Scientist: The target is a DUF2528 family protein from Oxalobacteraceae: MSNWTRYTLTYDDTCSDVVVDVREPASAETVALCTEINGFWSGADERIKEADGDVVLAVLEMLCRRALYEDLTSLNALHDFTVRGVEGWPLLDGSEGIKLVSTERIEFDGDVSVETEPVGDVA

The starting nanobody, numbered sequentially like the target, is: EVQLVESGGGLVQAGGSLRLSCAASGSISSYSLQRWYRQAPGKQRELVASISSTGYLNYVDSVKGRFTISRDNAENTLYLQMNSLKPEDTAVYYCWDYKYGRGAGEYWGQGTQVTVSS

Folding the sequences together gives this model.
């Protein structure tokens, strides 16, 4: 029986949560998987540096941003990552030891203000 | 592109054994998730066994203790050892591979028939 750790990642600008379960995050197997994921995408060394050398955290932070973006563009990040597949990512249904559990969709429900000024001939 | 070809199916008496092979062409990395599925006539395709890119194994309850999934990365081959076969194991067996790098996606074999007579 493997031990799983649940991570709740919050994107600070929107307060949107992404929940991810990871099997034995300190294990050599999970570290190797996350090293491969991180290495597919440019900026791999910088992500590790910003995560204080923790490649699992580096990958989860990247996943948080990518999953929130996927919800904006496809409207179903959970299905895309756990069923359809996303290039550069293993299937996140838990089969590889990472399970995307949920995403909190970004809402655009803040106030909008309007300012006007004349600008003359623009075309 | 990856092509998967199953072999080793056939007719066998209940209680017997078969070993299925799935040979892959093209580049198979150690980071592939691989599975066996089966489909009996008139039923939905179901997962039988999986092996993660790092070697973690899973089985459907009905085959636990009887079936063993394994792979040989040097030969690009996935195996399913099926022991203590029962008539309800009769199905077309498919191998399945998922890659997530360049050329990402799922790949299916054509299937091999397994028939277990009582």
């Amino acid at each position: 029986m493997s031990n799983w750790t649940r991570y709740t990642l919050t994107y600070d600008d929107t307060c949107s949560d992404v929940v991810v379960d990871v099997r034995e995050p300190a294990s050599a197997e999970t570290v190797a998987l996350c090293t491969e994921i991180n290495g597919f995408w440019s900026g791999a060394d910088e992500r590790i540096k910003e995560a204080d050398g923790d490649v699992v955290l580096a990958v989860l932070e990247m996943l948080c941003r990518r999953a929130l973006y996927e919800d904006l563009t496809s409207l179903n990040a959970l299905h895309d990552f756990t069923v359809r597949g996303v290039e550069g990512w293993p299937l996140l249904d838990g089969s590889e030891g990472i399970k995307l559990v949920s995403t909190e969709r970004i809402e655009f429900d803040g106030d909008v203000s309007v300012e006007t000024e004349p600008v003359g001939d623009v075309a | 592109e990856v092509q998967l070809v199953e072999s080793g199916g056939g007719l066998v008496q209940a209680g017997g054994s078969l070993r299925l092979s799935c040979a892959a062409s093209g580049s198979i990395s150690s980071y592939s998730l691989q599975r066996w599925y089966r489909q009996a006539p008139g039923k939905q395709r179901e997962l039988v066994a999986s092996i993660s890119s790092t070697g973690y194994l899973n089985y459907v309850d009905s085959v636990k203790g009887r079936f063993t999934i394994s792979r040989d990365n040097a030969e690009n081959t996935l195996y399913l050892q099926m022991n203590s076969l029962k008539p309800e194991d009769t199905a077309v067996y498919y191998c399945w591979d998922y890659k997530y790098g360049r050329g990402a996606g799922e790949y299916w074999g054509q299937g091999t028939q397994v028939t277990v007579s009582s």

Colleague: Every structure and effect on binding here is computed, not measured.

Scientist: Should the nanobody replacements leucine 33 to glutamine and lysine 99 to arginine go into affinity maturation?

Colleague: No, they are predicted to undermine binding. In CDR1, Leu33 packs against target Leu91, Ser95 and Glu96, whereas glutamine keeps only Glu96, adding a hydrogen bond. Neighbouring contacts also slip, including binder Ser53's hydrogen bond to Glu96. Position 99 makes no lasting contact either way, so lost hydrophobic packing is the likelier cause.

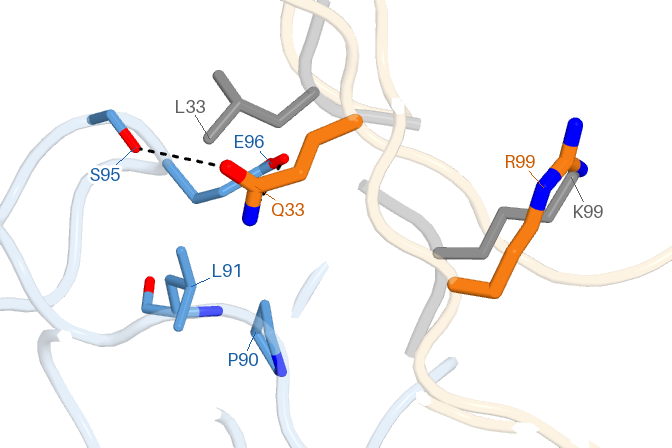
Leucine 33 to glutamine and lysine 99 to arginine, with old side chains gray, new ones orange, and target Leu91, Ser95 and Glu96 blue. Here and below, any dashes link polar atoms that lie close in one sampled model; the text counts only contacts that most of the models share.

Scientist: If tyrosine 98 to leucine and glycine 103 to glutamate were the only differences, would binding remain the same?

Colleague: No, predicted binding falls sharply, with no reliable pose. In CDR3, Tyr98 lies against target Gly85, Pro90 and Leu91 and hydrogen-bonds to the backbone of Trp89, which leucine's side chain cannot do. Gly103 grazes target Glu87, so glutamate there might also be repelled.

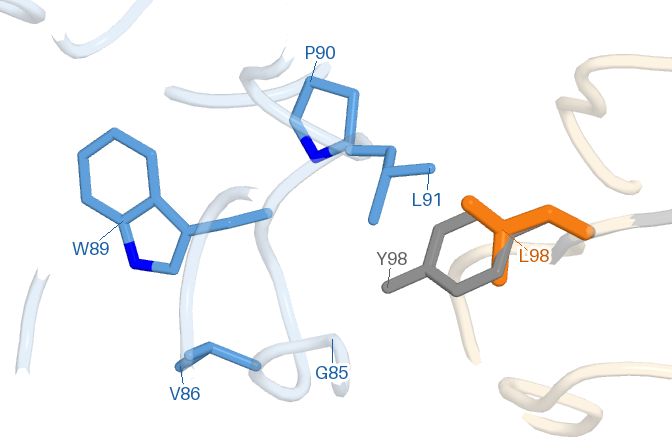
Tyrosine 98 to leucine, overlaid on the earlier pose, near target Trp89, Pro90 and Leu91.

Scientist: Would tryptophan 96 to tyrosine with glycine 101 to asparagine bind weaker or stronger?

Colleague: Weaker, the prediction says. Either ring at 96 only brushes target Leu91. Gly101 skims target Phe40 and Glu87, while asparagine hydrogen-bonds to Glu36. The contacts don't explain the decline.

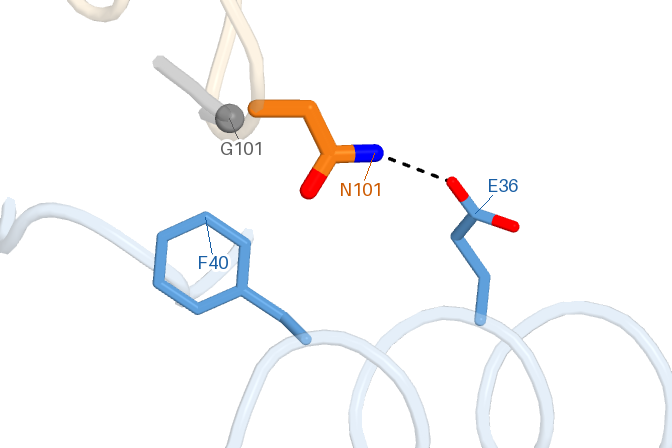
Glycine 101 to asparagine, near target Glu36 and Phe40.

Scientist: Should we advance serine 32 to aspartate, serine 52 to arginine and tyrosine 98 to asparagine?

Colleague: No, predicted binding suffers badly, and the nanobody cannot be placed with confidence. Both serines sit by target Glu96, where aspartate could be repelled and arginine crowded. Asparagine also gives up Tyr98's broad ring. Any of these could be responsible.

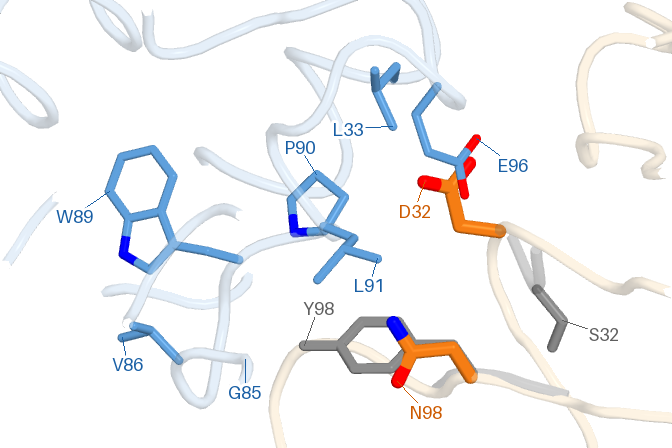
Tyrosine 98 to asparagine and serine 32 to aspartate, overlaid on the earlier pose, near target Pro90, Leu91 and Glu96.

Scientist: Would binding hold steady with serine 53 to arginine, threonine 54 to asparagine and tyrosine 98 to valine?

Colleague: No, it is expected to drop steeply, with no dependable pose. In CDR2, Ser53 hydrogen-bonds to target Glu96 and Thr54 rests on Glu29. Arginine may be too bulky there, and valine is probably too short to replace Tyr98.

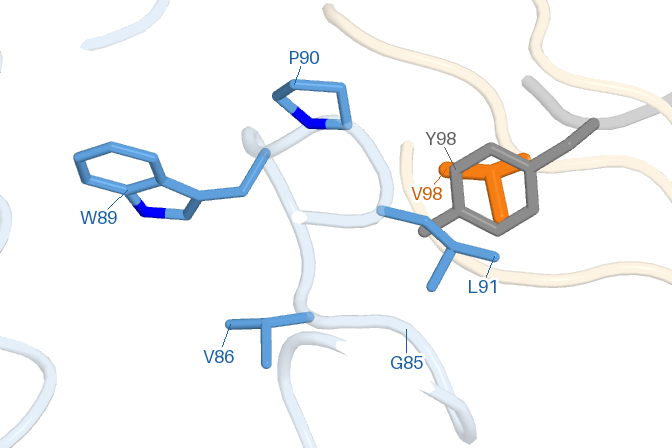
Tyrosine 98 to valine, near target Gly85, Trp89, Pro90 and Leu91.

Scientist: Is serine 53 to histidine with tyrosine 56 to leucine a weaker or stronger binder?

Colleague: Weaker, as modelled. Histidine keeps serine's bonds to target Glu96 and also reaches target Leu33 and Glu36, while Leu56 packs on Arg23 as tyrosine does. But binder Thr54 loses target Glu29 and binder Tyr100 loses Glu36, suggesting that local gains come at the neighbours' expense.

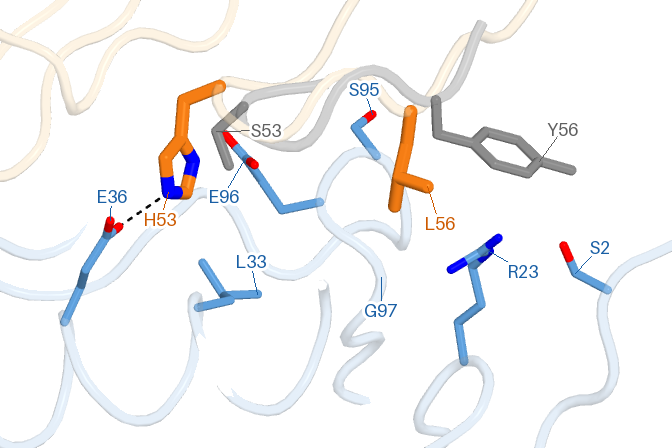
Serine 53 to histidine and tyrosine 56 to leucine, near target Arg23, Glu36 and Glu96.

Scientist: Do serine 52 to glycine, serine 53 to arginine and tyrosine 100 to phenylalanine merit maturation?

Colleague: No, the predicted loss is large and the pose uncertain. Both serines normally contact target Glu96, while Tyr100 packs against Glu36, Gly88, Trp89 and Pro90. Phenylalanine keeps that ring, so I suspect the CDR2 replacements, though neither is isolated.

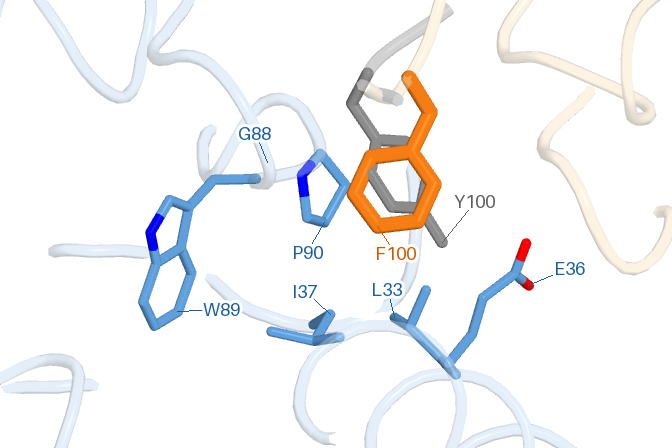
Tyrosine 100 to phenylalanine, near target Glu36, Trp89 and Pro90.

Scientist: With tyrosine 31 to phenylalanine, tyrosine 100 to phenylalanine and glycine 101 to proline, is binding unchanged?

Colleague: No, it is predicted to increase, and this becomes the working design. Phe31 extends tyrosine's contact with target Glu36 to target Ala32 and Leu33. Phe100 gains target Leu33 and Ile37 but gives up Gly88. Pro101 takes over the backbone hydrogen bond to Gly88 and packs on Glu36 and Phe40, where glycine offers little. Proline may also stiffen the loop, but the credit is shared.

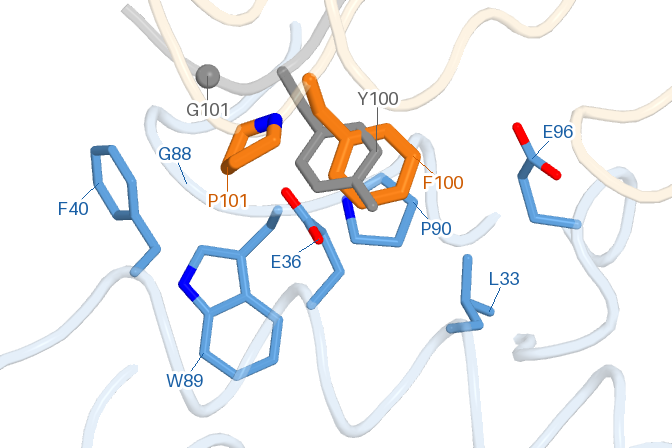
Tyrosine 100 to phenylalanine and glycine 101 to proline, near target Glu36, Phe40 and Gly88.

Scientist: Would serine 53 to histidine with tyrosine 98 to methionine bind weaker or stronger than that?

Colleague: Much weaker, by prediction, with no trustworthy pose. Tyr98 now hydrogen-bonds to the backbone at both target Val86 and Trp89, and methionine has neither ring nor hydroxyl. An earlier variant stays docked with His53, which points toward position 98.

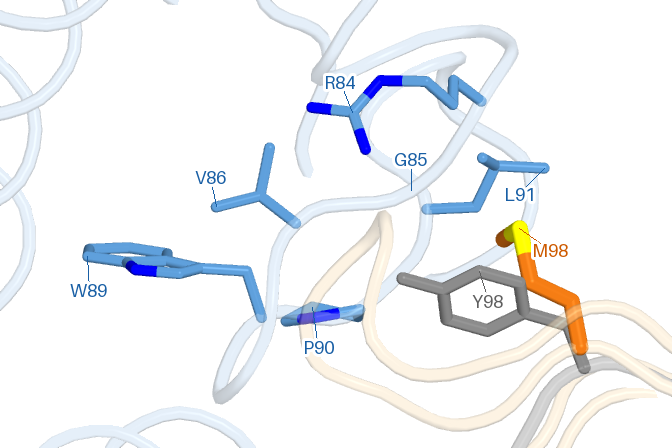
Tyrosine 98 to methionine, overlaid on the earlier pose, near target Val86, Trp89 and Pro90.

Scientist: Should phenylalanine 100 to tyrosine and glutamate 106 to glutamine go forward?

Colleague: Yes, they boost predicted binding, and both enter the working design. Tyr100 keeps target Leu33, Trp89 and Pro90, trading Glu36 and Ile37 for packing and a hydrogen bond with Glu96. Glu106 has no stable partner, whereas glutamine bonds to the backbone of target Val83 and Arg84. Its amide can donate hydrogen bonds, and shedding a negative charge may suit this acidic surface.

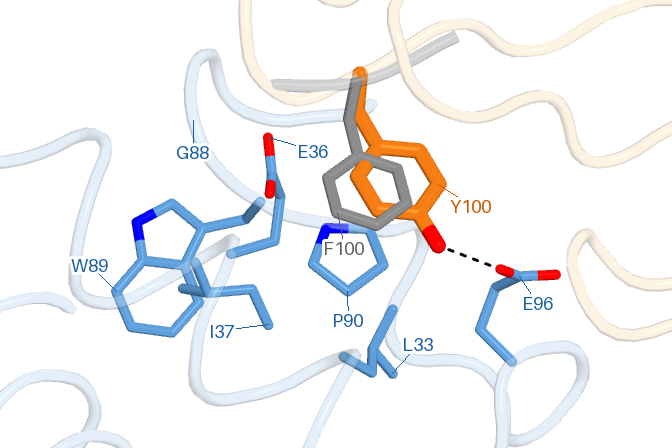
Phenylalanine 100 to tyrosine, near target Trp89, Pro90 and Glu96.

Scientist: If only tyrosine 98 to histidine and arginine 102 to proline were added, would binding stay the same?

Colleague: No, computed binding falls a long way, and no convincing pose emerges. Histidine's shorter ring may not reach Tyr98's backbone partners. Proline removes the arginine that lies against target Phe40 and could distort CDR3.

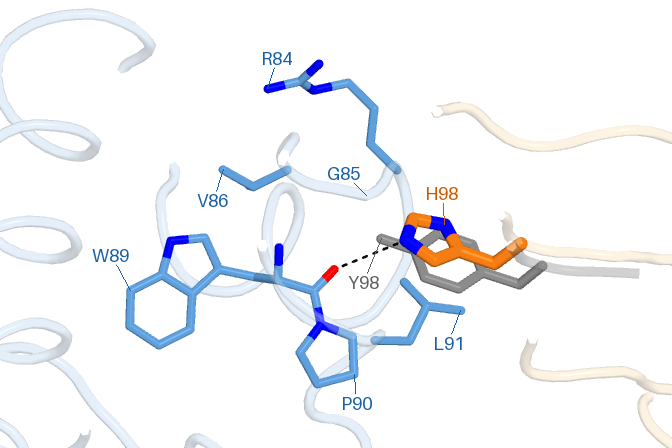
Tyrosine 98 to histidine, near target Val86, Trp89 and Pro90.

Scientist: Weaker or stronger for phenylalanine 31 to tyrosine with leucine 33 to glutamine?

Colleague: Weaker, the model suggests. Tyr31 keeps target Glu36 but loses target Leu33. Binder Gln33 hydrogen-bonds to target Ser95 and the backbone of Leu91, yet no longer packs against them. Both variants with this glutamine decline, hinting that polar bonds poorly replace leucine's fit.

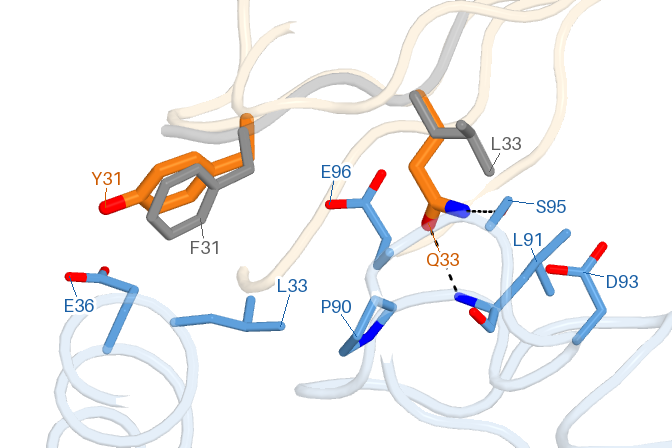
Leucine 33 to glutamine and phenylalanine 31 to tyrosine, near target Glu36, Leu91 and Ser95.

Scientist: Are tyrosine 56 to leucine and tyrosine 98 to serine worth taking forward?

Colleague: No, they are expected to weaken binding severely, leaving the pose unresolved. Leu56 still reaches target Arg23 in an earlier variant, so suspicion falls on Ser98. It has a hydroxyl, but no ring to position it or cover target Pro90 and Leu91.

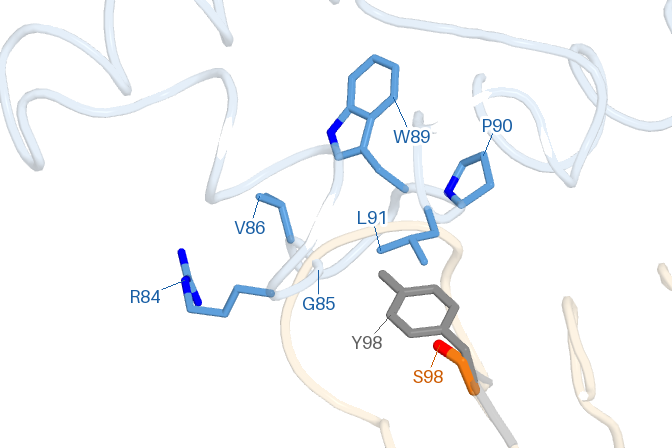
Tyrosine 98 to serine, overlaid on the earlier pose, near target Trp89, Pro90 and Leu91.

Scientist: Would serine 52 to glycine and tyrosine 98 to tryptophan leave binding as it is?

Colleague: No, predicted binding plunges, with no credible placement. Ser52 now only grazes target Ser95 and Glu96, though glycine could loosen CDR2. Tryptophan is aromatic, but its larger shape and missing hydroxyl may not suit Tyr98's site.

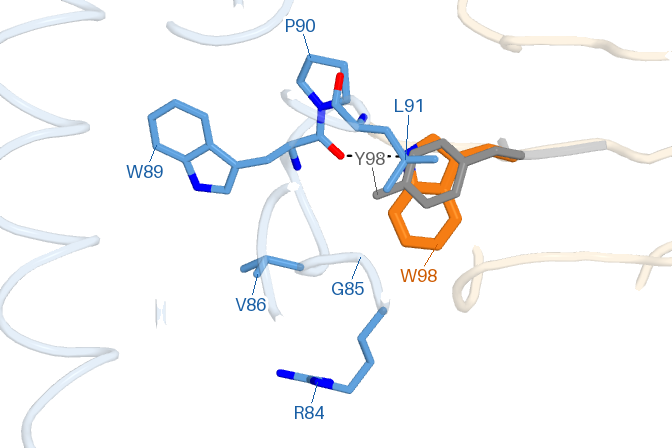
Tyrosine 98 to tryptophan, near target Val86, Trp89, Pro90 and Leu91.

Scientist: Does tyrosine 100 to asparagine with glutamine 106 to alanine bind weaker or stronger?

Colleague: Far weaker, in the prediction. Asn100 bonds to the backbone of target Val86, Gly88 and Trp89, but loses tyrosine's packing and its bond to Glu96. Ala106 forfeits glutamine's backbone bonds and merely brushes target Arg84. Binder Phe31 gains contacts with target Ile37, Gly88 and Trp89, while binder Leu33, Tyr98 and Pro101 each lose some hold. The new contacts apparently cannot compensate.

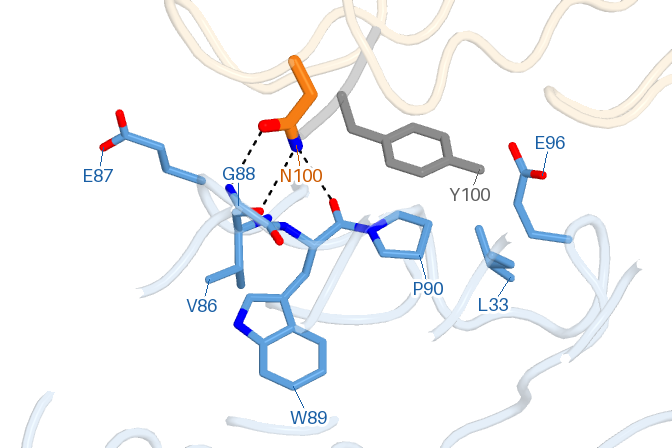
Tyrosine 100 to asparagine, near target Val86, Gly88, Trp89 and Glu96.

Scientist: Should phenylalanine 31 to tyrosine and lysine 99 to arginine go into maturation?

Colleague: Yes, they are predicted to improve binding, and both join the working design. Tyr31 keeps phenylalanine's packing on target Leu33 and Glu36 and adds a hydrogen bond to that leucine's backbone. Arg99, like lysine, finds no steady partner, so its share is unclear. Each replacement fares worse when paired with binder Gln33, further implicating that glutamine.

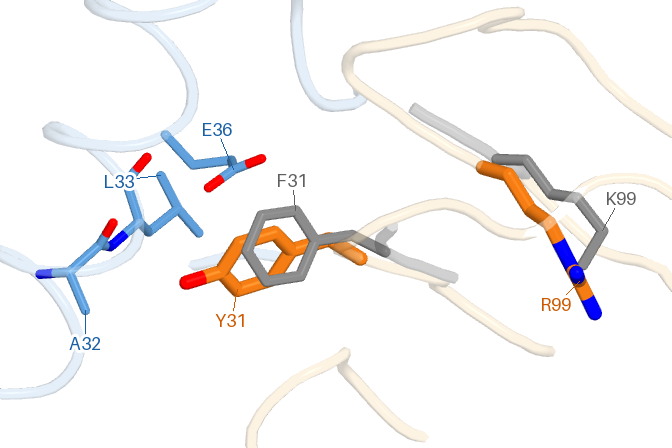
Phenylalanine 31 to tyrosine and lysine 99 to arginine, with target Ala32, Leu33 and Glu36.

Scientist: Which design comes out best overall?

Colleague: That last variant, with a confident interface and far better predicted binding than the start. Its net replacements are lysine 99 to arginine, glycine 101 to proline and glutamate 106 to glutamine: EVQLVESGGGLVQAGGSLRLSCAASGSISSYSLQRWYRQAPGKQRELVASISSTGYLNYVDSVKGRFTISRDNAENTLYLQMNSLKPEDTAVYYCWDYRYPRGAGQYWGQGTQVTVSS

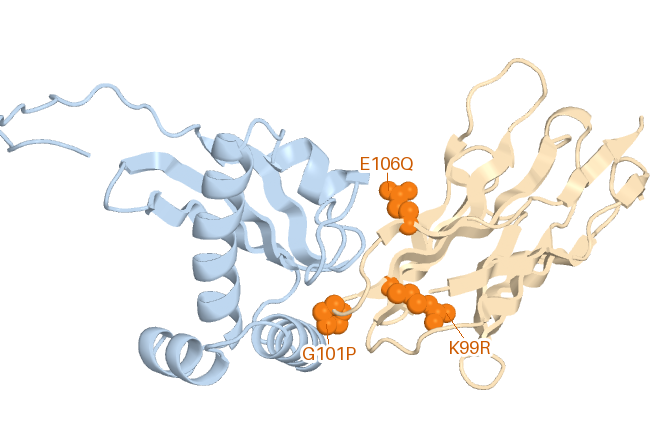
The final complex, target pale blue and binder pale orange, with side chains differing from the start as orange spheres.

Scientist: So what does this target want from a binder?

Colleague: The predictions favor close packing and well-placed hydrogen bonds along the target loop from Gly85 to Glu96. Binder Tyr98 looks central, covering Pro90 and Leu91 while bonding to the backbone. Every variant replacing it loses a reliable pose, though none changes it alone.

They also favor an aromatic ring at 100 against target Trp89 and Pro90, with tyrosine reaching Glu96, and another at 31 against the helix bearing target Leu33 and Glu36. Proline suits 101, beside target Phe40 and Gly88, and a neutral amide suits 106, beside the Val83 backbone. Keep binder Leu33 hydrophobic against target Leu91, Ser53 small and polar beside Glu96, and the untested Arg35 for its salt bridge to target Asp93.

The predictions argue against bulk at 53, glutamine at 33, and giving up close packing just to gain hydrogen bonds.